# Shaping a minibinder for a DNA methyltransferase

The target is a DNA (cytosine-5-)-methyltransferase from Nostocales: MLKVIDLFSGCGGLSLGFQNCGFEIVAAFDNWKPAINVYQQNFKHPVIDYDLSQVNNNYSPFKKFSPDIIMGGPPYQDFSSAGKRNEDLGRGDLSITFATIVANIGSQWFVIENVDLFRKSKKYEEFRQIITSAGYGLTEKVLDASLCGVPQKRKRFFCIGELGGQDNNLQPYLETNLSKKPTTIKDW

The starting binder has 68 residues and three helices: SEEEERRRQVALQRRGVEEYKERAAGSDLPEDEKAERTELLEDLVERRAGGDERALIVFAVEFYGWMN

The predicted pose of the binder on its target:
Amino acid sequence: MLKVIDLFSGCGGLSLGFQNCGFEIVAAFDNWKPAINVYQQNFKHPVIDYDLSQVNNNYSPFKKFSPDIIMGGPPYQDFSSAGKRNEDLGRGDLSITFATIVANIGSQWFVIENVDLFRKSKKYEEFRQIITSAGYGLTEKVLDASLCGVPQKRKRFFCIGELGGQDNNLQPYLETNLSKKPTTIKDW
Amino acid sequence: SEEEERRRQVALQRRGVEEYKERAAGSDLPEDEKAERTELLEDLVERRAGGDERALIVFAVEFYGWMN
């Protein structure tokens, strides 16, 4: 059974989605207590109150679960339009922390979810450099939450990494014979 | 066993496809988009049934992204 850890797990949306598809979530990590309380009510596996800004090169809290998949939705703040980095507020860049954990654990898979704005950011370019240097092939997808029941459109960016894979190796899995017909052009 | 686990995963995925179809039927999505997404999910289920681990992960991302 593929073992999953969920980093920046929040209230557990990503964990629930993967669990419902047959994955075993073995642990979740977050440090916001209201989210942890919601998570604990919905899952039997542990959610660990852990400040992911303070990994400090100690990866044993993650390694002990032997994850096949590391997933998460690290919060992203767009600091490029405001100039300097958020480190002046005592917080590190959590998307880079996610990449560093993945690179040091060497899980077979990772999945990162973020806002679409992250995809075009300098932080995502740094993320890619770390992950590809660690030997991951990447496949990227922007998905629209068209069936979630809220009236607003929300585009979300997903990156799926496979250790030892080629870039875009999952692209054929994202396509059918119907997906490329001109009569179904969505963004026009 | 590995085969038993794969069969369990496929059964969950097939229930997920049916849940998707029910929600899509009540939605404003164009019919060709509904058909495209259903075909995608069903293809991924069949690939997983044949032992394809990549299809399992892609299914989870697509399903989560559309349903949430």

The binder's third helix lies across a largely hydrophobic site that includes target residues F18, C21, F23, W109, V111, F158 and I160. Its second helix meets the target around Y173, and its first reaches target M1, G22 and L147.

All structures here are computed, and every verdict on binding comes from a prediction about the interface, with nothing measured. Each variant is compared with the parent, the best design up to that point.

## 1. What do D52Q, E53D and L56Y do?

This variant is expected to be a much weaker binder. Binder D52 rests against target Y173 and hydrogen bonds to it, while Q52 only grazes the ring. Shortening binder E53 costs its hydrogen bond to target W109 and most of its contact with target L2. Binder Y56 still meets target F23. The lost polar contacts may contribute, but no edit can be blamed alone. The starting design remains the parent.

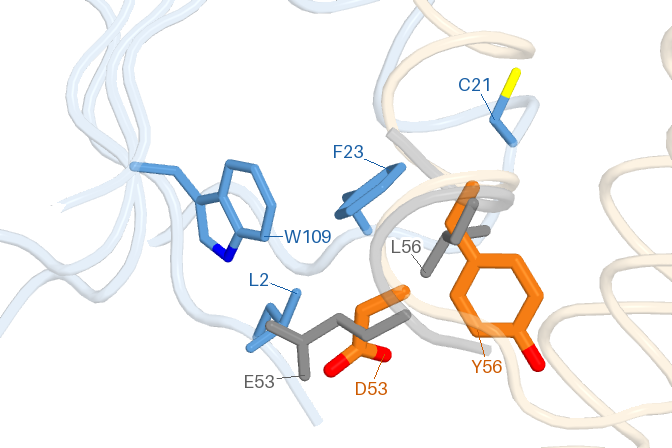
L56Y and E53D near target L2, C21, F23 and W109, with old side chains gray, new ones orange and target residues blue. The close-ups each come from a single predicted structure, whose polar contacts are dashed; the text follows the consensus of the predictions, so the two can differ.

## 2. How do E36F, A55D and N68F fare?

They are predicted to destabilize the complex severely, and are dropped. The binder shifts: its F36 leaves target S179 for C148, G149 and V150, and its F68 reaches target G13 and L16 but loses a backbone hydrogen bond to target R154. The first helix gives up contacts with target G22 and L147. A55D also places a charge against target Y173, where shedding water may be costly.

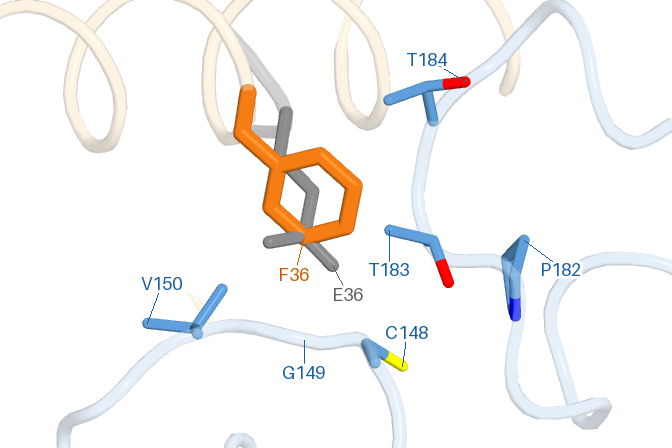
E36F near target C148, G149 and V150, with the old binder laid onto the new pose.

## 3. What about A35V, E36D and E53I?

Predicted binding is about the same, so the parent stays. Binder position 35 has no lasting contact either way, and D36 trades target S179 for a faint touch on T176. Binder I53 keeps target L2 but cannot hydrogen bond to W109. The salt bridge from binder E62 to target K141 also disappears, suggesting that neither polar link is essential.

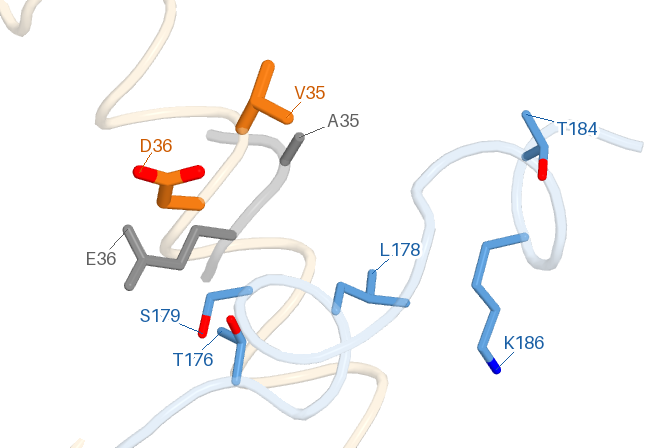
E36D and A35V with target T176, L178 and S179.

## 4. What happens with E33R, L56I and W66Y?

The variant is expected to bind about as well as the parent, and is not kept. Binder position 33, previously free of the target, gains a salt bridge to its D144. Binder I56 covers target F23 as leucine did, while Y66 loses the backbone hydrogen bond to target L147. The gain and loss may cancel, or both may matter little.

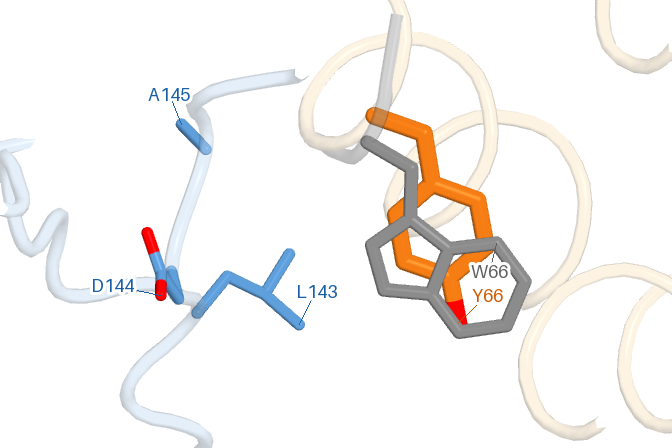
W66Y beside target L143, D144 and A145.

## 5. Where do L56H, I57V and E62A lead?

These edits are predicted to stabilize the complex, and the variant becomes the parent. Histidine offers both a flat ring and a hydrogen bond donor, so binder H56 keeps the contact with target F23 and adds a bond to the backbone of target C21. The smaller binder V57 holds target F23 and W109 but lets go of I69.

E62A gives up the salt bridge to target K141 and the contact with L174, while binder W66 settles against target L143. The new hydrogen bond may help, as may removing a charge from greasy surroundings, but their effects cannot be separated.

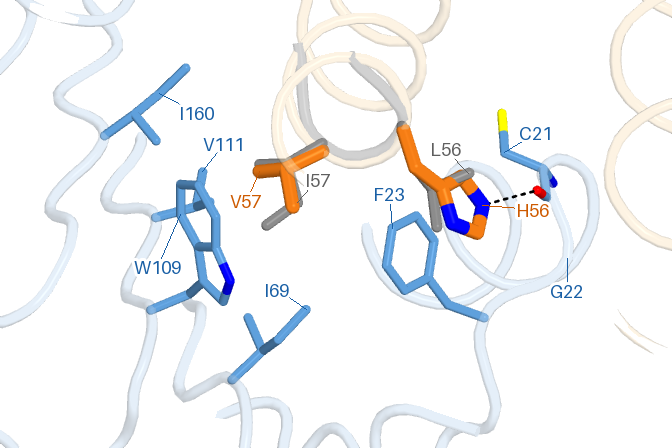
I57V and L56H among target C21, F23, I69 and W109.

## 6. What comes of L44Y, M67G and N68L?

A much weaker binder is expected, and the parent stands. The contacts do not explain it well. Binder Y44 stays on target Y173 and adds a bond to its backbone, and binder L68 gains target L147, although binder E36 loses its packing against target S179. Binder position 67 only skims the target either way, but a flexible glycine there could fray the end of the helix.

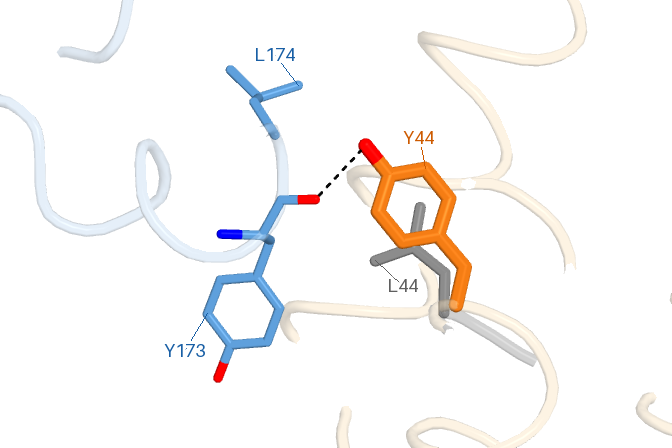
L44Y next to target Y173 and L174.

## 7. How does the complex respond to R54A, A62R and Y64K?

The edits are predicted to destabilize it greatly, and none is kept. Binder R54 lies along target W109, L170 and Y173 and pairs its charge with target E162. Alanine loses both the salt bridge and the L170 contact. Binder R62 gains a backbone bond to target L174, but brings a positive charge near target K141. Binder K64 forms a salt bridge with target E113 while giving up aromatic contact with F158. The new polar links apparently do not repay these costs.

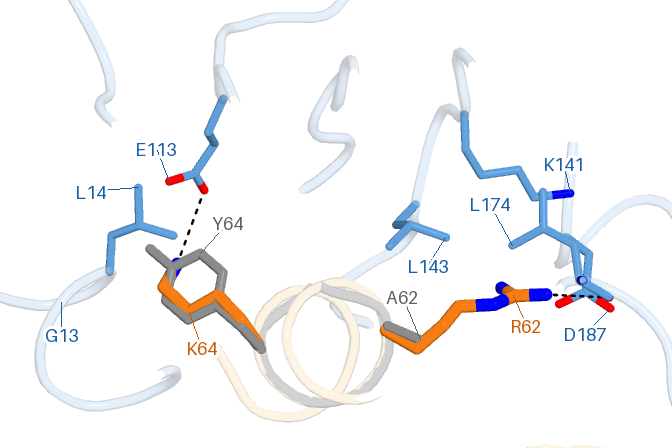
Y64K and A62R with target L14, E113, K141 and L174.

## 8. What is the effect of Q13R, D52H and R54I?

This variant is expected to be a far weaker binder and is discarded. It cannot be placed reliably on the target, so its contacts are unknown. In the parent, Q13 only brushes target C21, whereas D52 bonds to target Y173 and R54 pairs with target E162. Isoleucine cannot make that salt bridge, and disturbing both nearby anchors is a plausible cause.

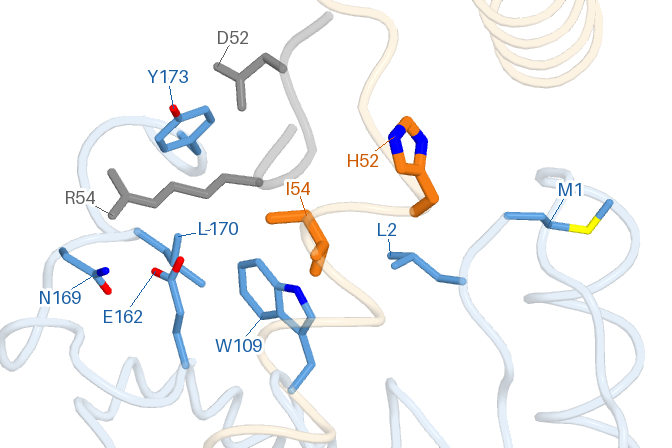
R54I and D52H laid onto the parent's pose, near target W109, E162, L170 and Y173.

## 9. What do S27G, E36I and D52Y bring?

They are predicted to destabilize the complex sharply, leaving no trustworthy arrangement, so the parent is retained. Its S27 touches target L147, its E36 bonds to the backbone of target S179, and its D52 bonds to target Y173. Every replacement of binder D52 has accompanied a large predicted loss. That hints that this loop suits a short hydrogen bond acceptor, though other edits are always present.

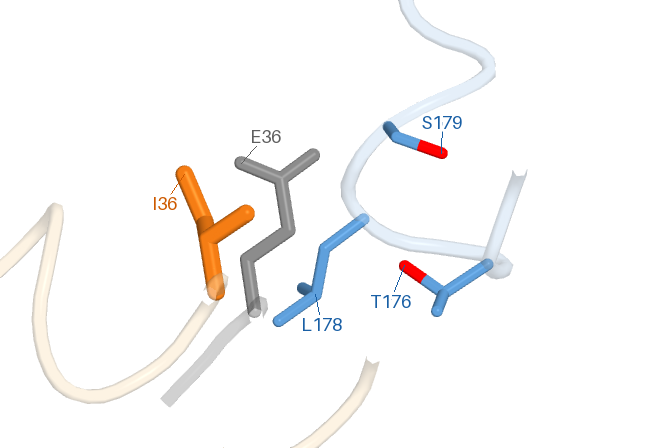
E36I laid onto the parent's pose beside target T176, L178 and S179.

## 10. How do R23M, G65A and W66Y compare?

The complex is predicted to be about as stable as before, and the parent is unchanged. Binder M23 firms up a faint contact with target L147, and the added methyl of binder A65 nestles against target L143 and F158. Binder Y66, smaller than tryptophan, loses most of its contact with target L143. These modest packing changes may offset one another.

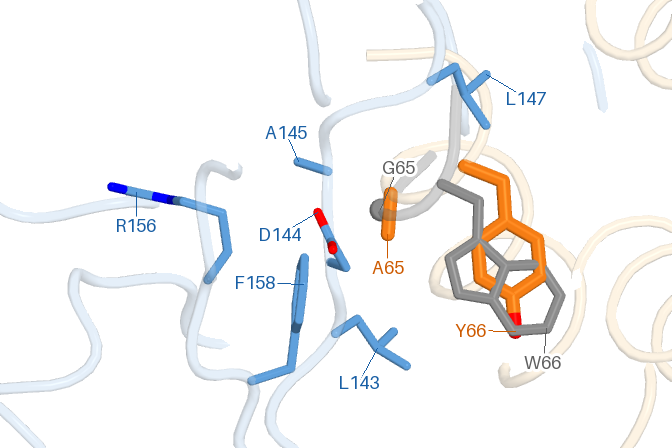
G65A and W66Y near target L143, D144, L147 and F158.

## 11. What follows from E53V, A60Y and N68W?

The result is expected to be a much weaker binder and is set aside. Binder A60 tucks its methyl against target F18, C21 and F23. Tyrosine reaches farther, even bonding to the backbone of target L14, but binder V57 loses target F23 and binder V61 loses target F18. The large ring may prop its neighbors away from the surface. Binder W68 makes only glancing contact, and V53 lacks the bond to target W109, a loss tolerated in variant 3.

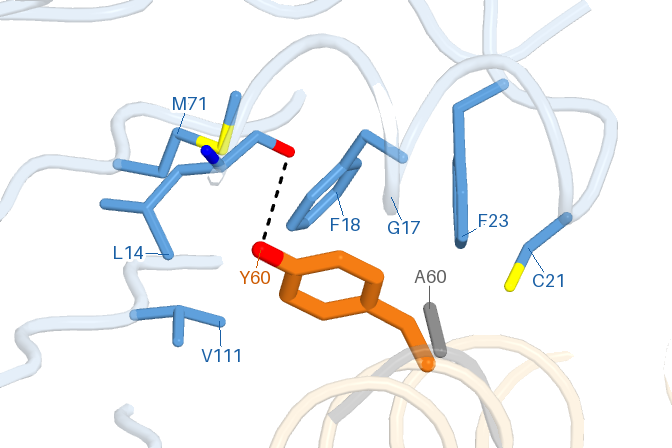
A60Y among target L14, G17, F18, C21 and F23.

## 12. What if the edits are L40A, L44A and A60L?

Together they are predicted to destabilize the complex strongly, so the parent stays. On the binder's second helix, A40 scarcely reaches target L174 and T176, and A44 loses target Y173, stripping away the leucines' hydrophobic cover. Binder L60 keeps alanine's partners, but V61 again loses target F18. Too little bulk on one helix and too much on the other could both contribute.

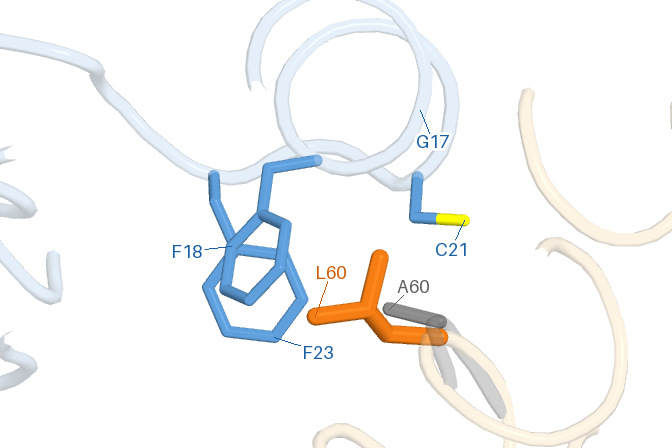
A60L against target G17, F18, C21 and F23.

## 13. How do L12W, A60Q and V61S play out?

A far weaker binder is expected, with no dependable placement on the target, and the edits are dropped. The parent's L12 only skirts the target, but its V61 sits among target F18, V111, F158 and I160, with A60 alongside. Polar side chains at these two positions would probably give up water without finding good partners in return.

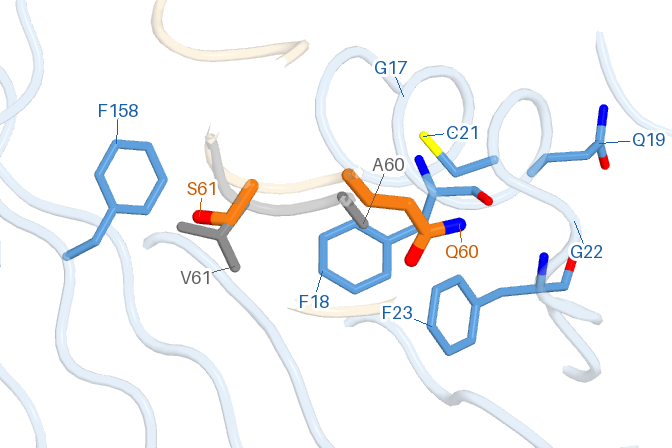
V61S and A60Q laid onto the parent's pose, with target F18, C21, F23 and F158.

## 14. What results from E39Q, A62G and F63Y?

Expected binding is essentially unchanged, and the parent carries on. Binder Q39 meets target T176 as glutamate did, and G62, like alanine, just brushes target L143. Binder Y63 keeps target C21 and adds G17, while Y64 gains a hydrogen bond to target E113. The edited positions seem tolerant, and the extra contacts bring no clear net benefit.

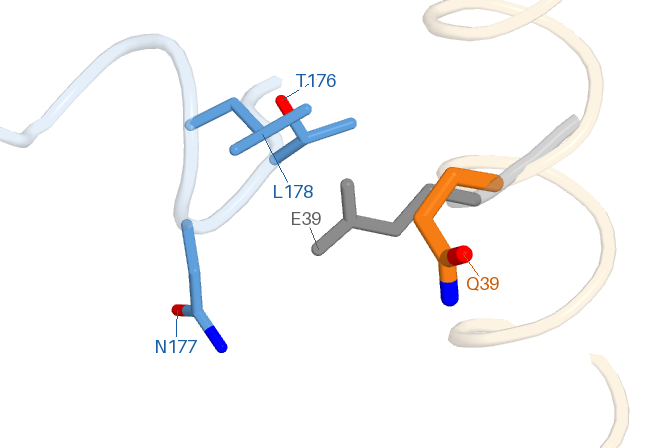
E39Q beside target T176, N177 and L178.

## 15. What do V58A, A60R and V61M do?

They are predicted to destabilize the complex heavily and are not adopted. With no reliable bound structure, the parent supplies the clues. Its V58 contacts target L170, Y173 and L174, which alanine would cover less well. A60R puts a long, charged chain where a methyl fits, and V61M, though still hydrophobic, may be too long for the space by target F18 and F158.

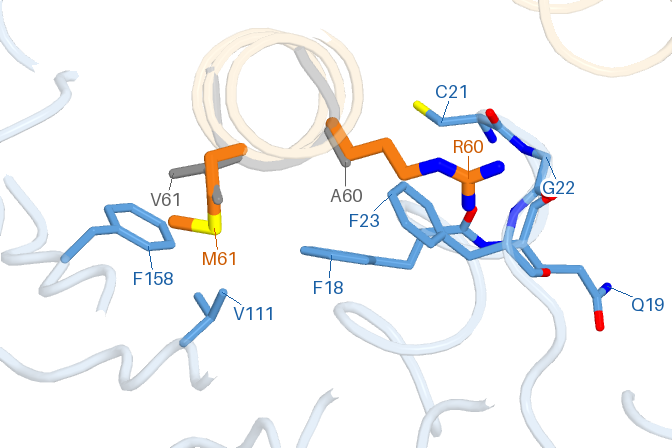
V61M and A60R laid onto the parent's pose, near target F18, F23, V111 and F158.

## 16. How do Q13M, D43N and F63L fare?

This variant is expected to be a stronger binder and becomes the parent. The edited residues' contacts do not explain why. Binder position 13 still only grazes target C21, position 43 still has no lasting contact, and L63 touches target C21 less than phenylalanine did. Elsewhere, binder L12 now leans on target C21 and binder E53 bonds to target Q108, so the benefit may be indirect.

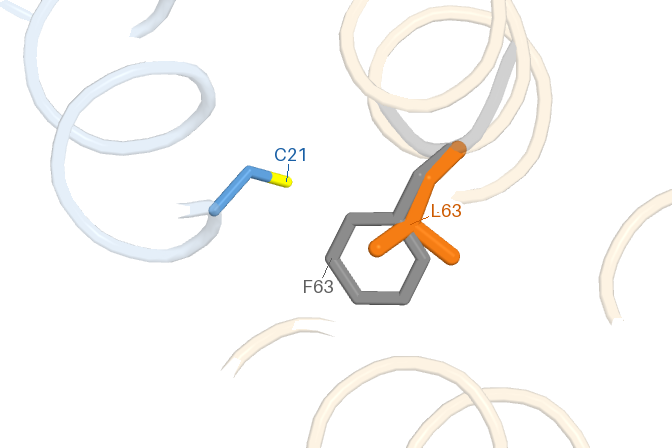
F63L beside target C21.

## What this target wants from a binder

The best design overall is variant 16: SEEEERRRQVALMRRGVEEYKERAAGSDLPEDEKAERTELLENLVERRAGGDERAHVVFAVALYGWMN

It carries L56H, I57V and E62A along with Q13M, D43N and F63L. Its interface is confidently modelled, and it is expected to be a much stronger binder than the starting design.

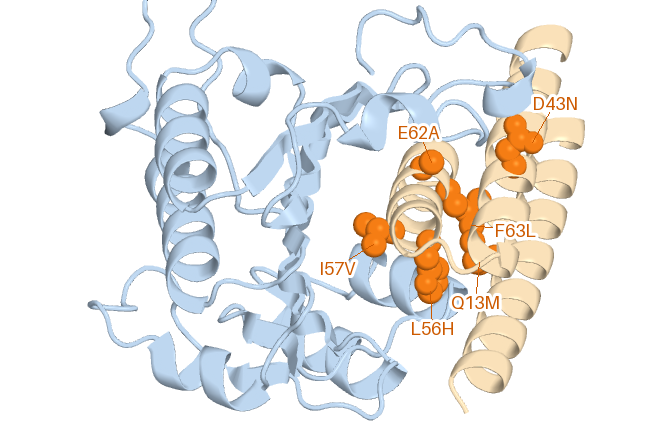
The final complex, with the target pale blue, the binder pale orange and side chains that differ from the start as orange spheres.

The predictions favor a helix with compact hydrophobic side chains at its center: binder V57 on target F23 and W109, V58 on target L170, Y173 and L174, A60 on target F18, C21 and F23, and V61 on target F18, V111, F158 and I160. Every variant that enlarges binder A60 is predicted to bind much more weakly, whatever the chemistry.

Around that center, the favored designs keep binder leucines at 40 and 44, an aspartate at 52 bonded to target Y173, an arginine at 54 paired with target E162, and an aromatic ring at 64 against target F158. The best also has a hydrogen bonding histidine at 56 and a small, neutral residue at 62. Binder positions 39, 53, 63 and 66 accept at least some change.

Because the edits come in groups, these preferences are inferences. The predictions argue against bulk at binder position 60, polar or longer side chains at 61, and replacing D52 or R54. Large hydrophobic residues at binder position 68 also appear only in variants predicted to bind far worse. New contacts seem to count for little if they disturb the fit of the central helix.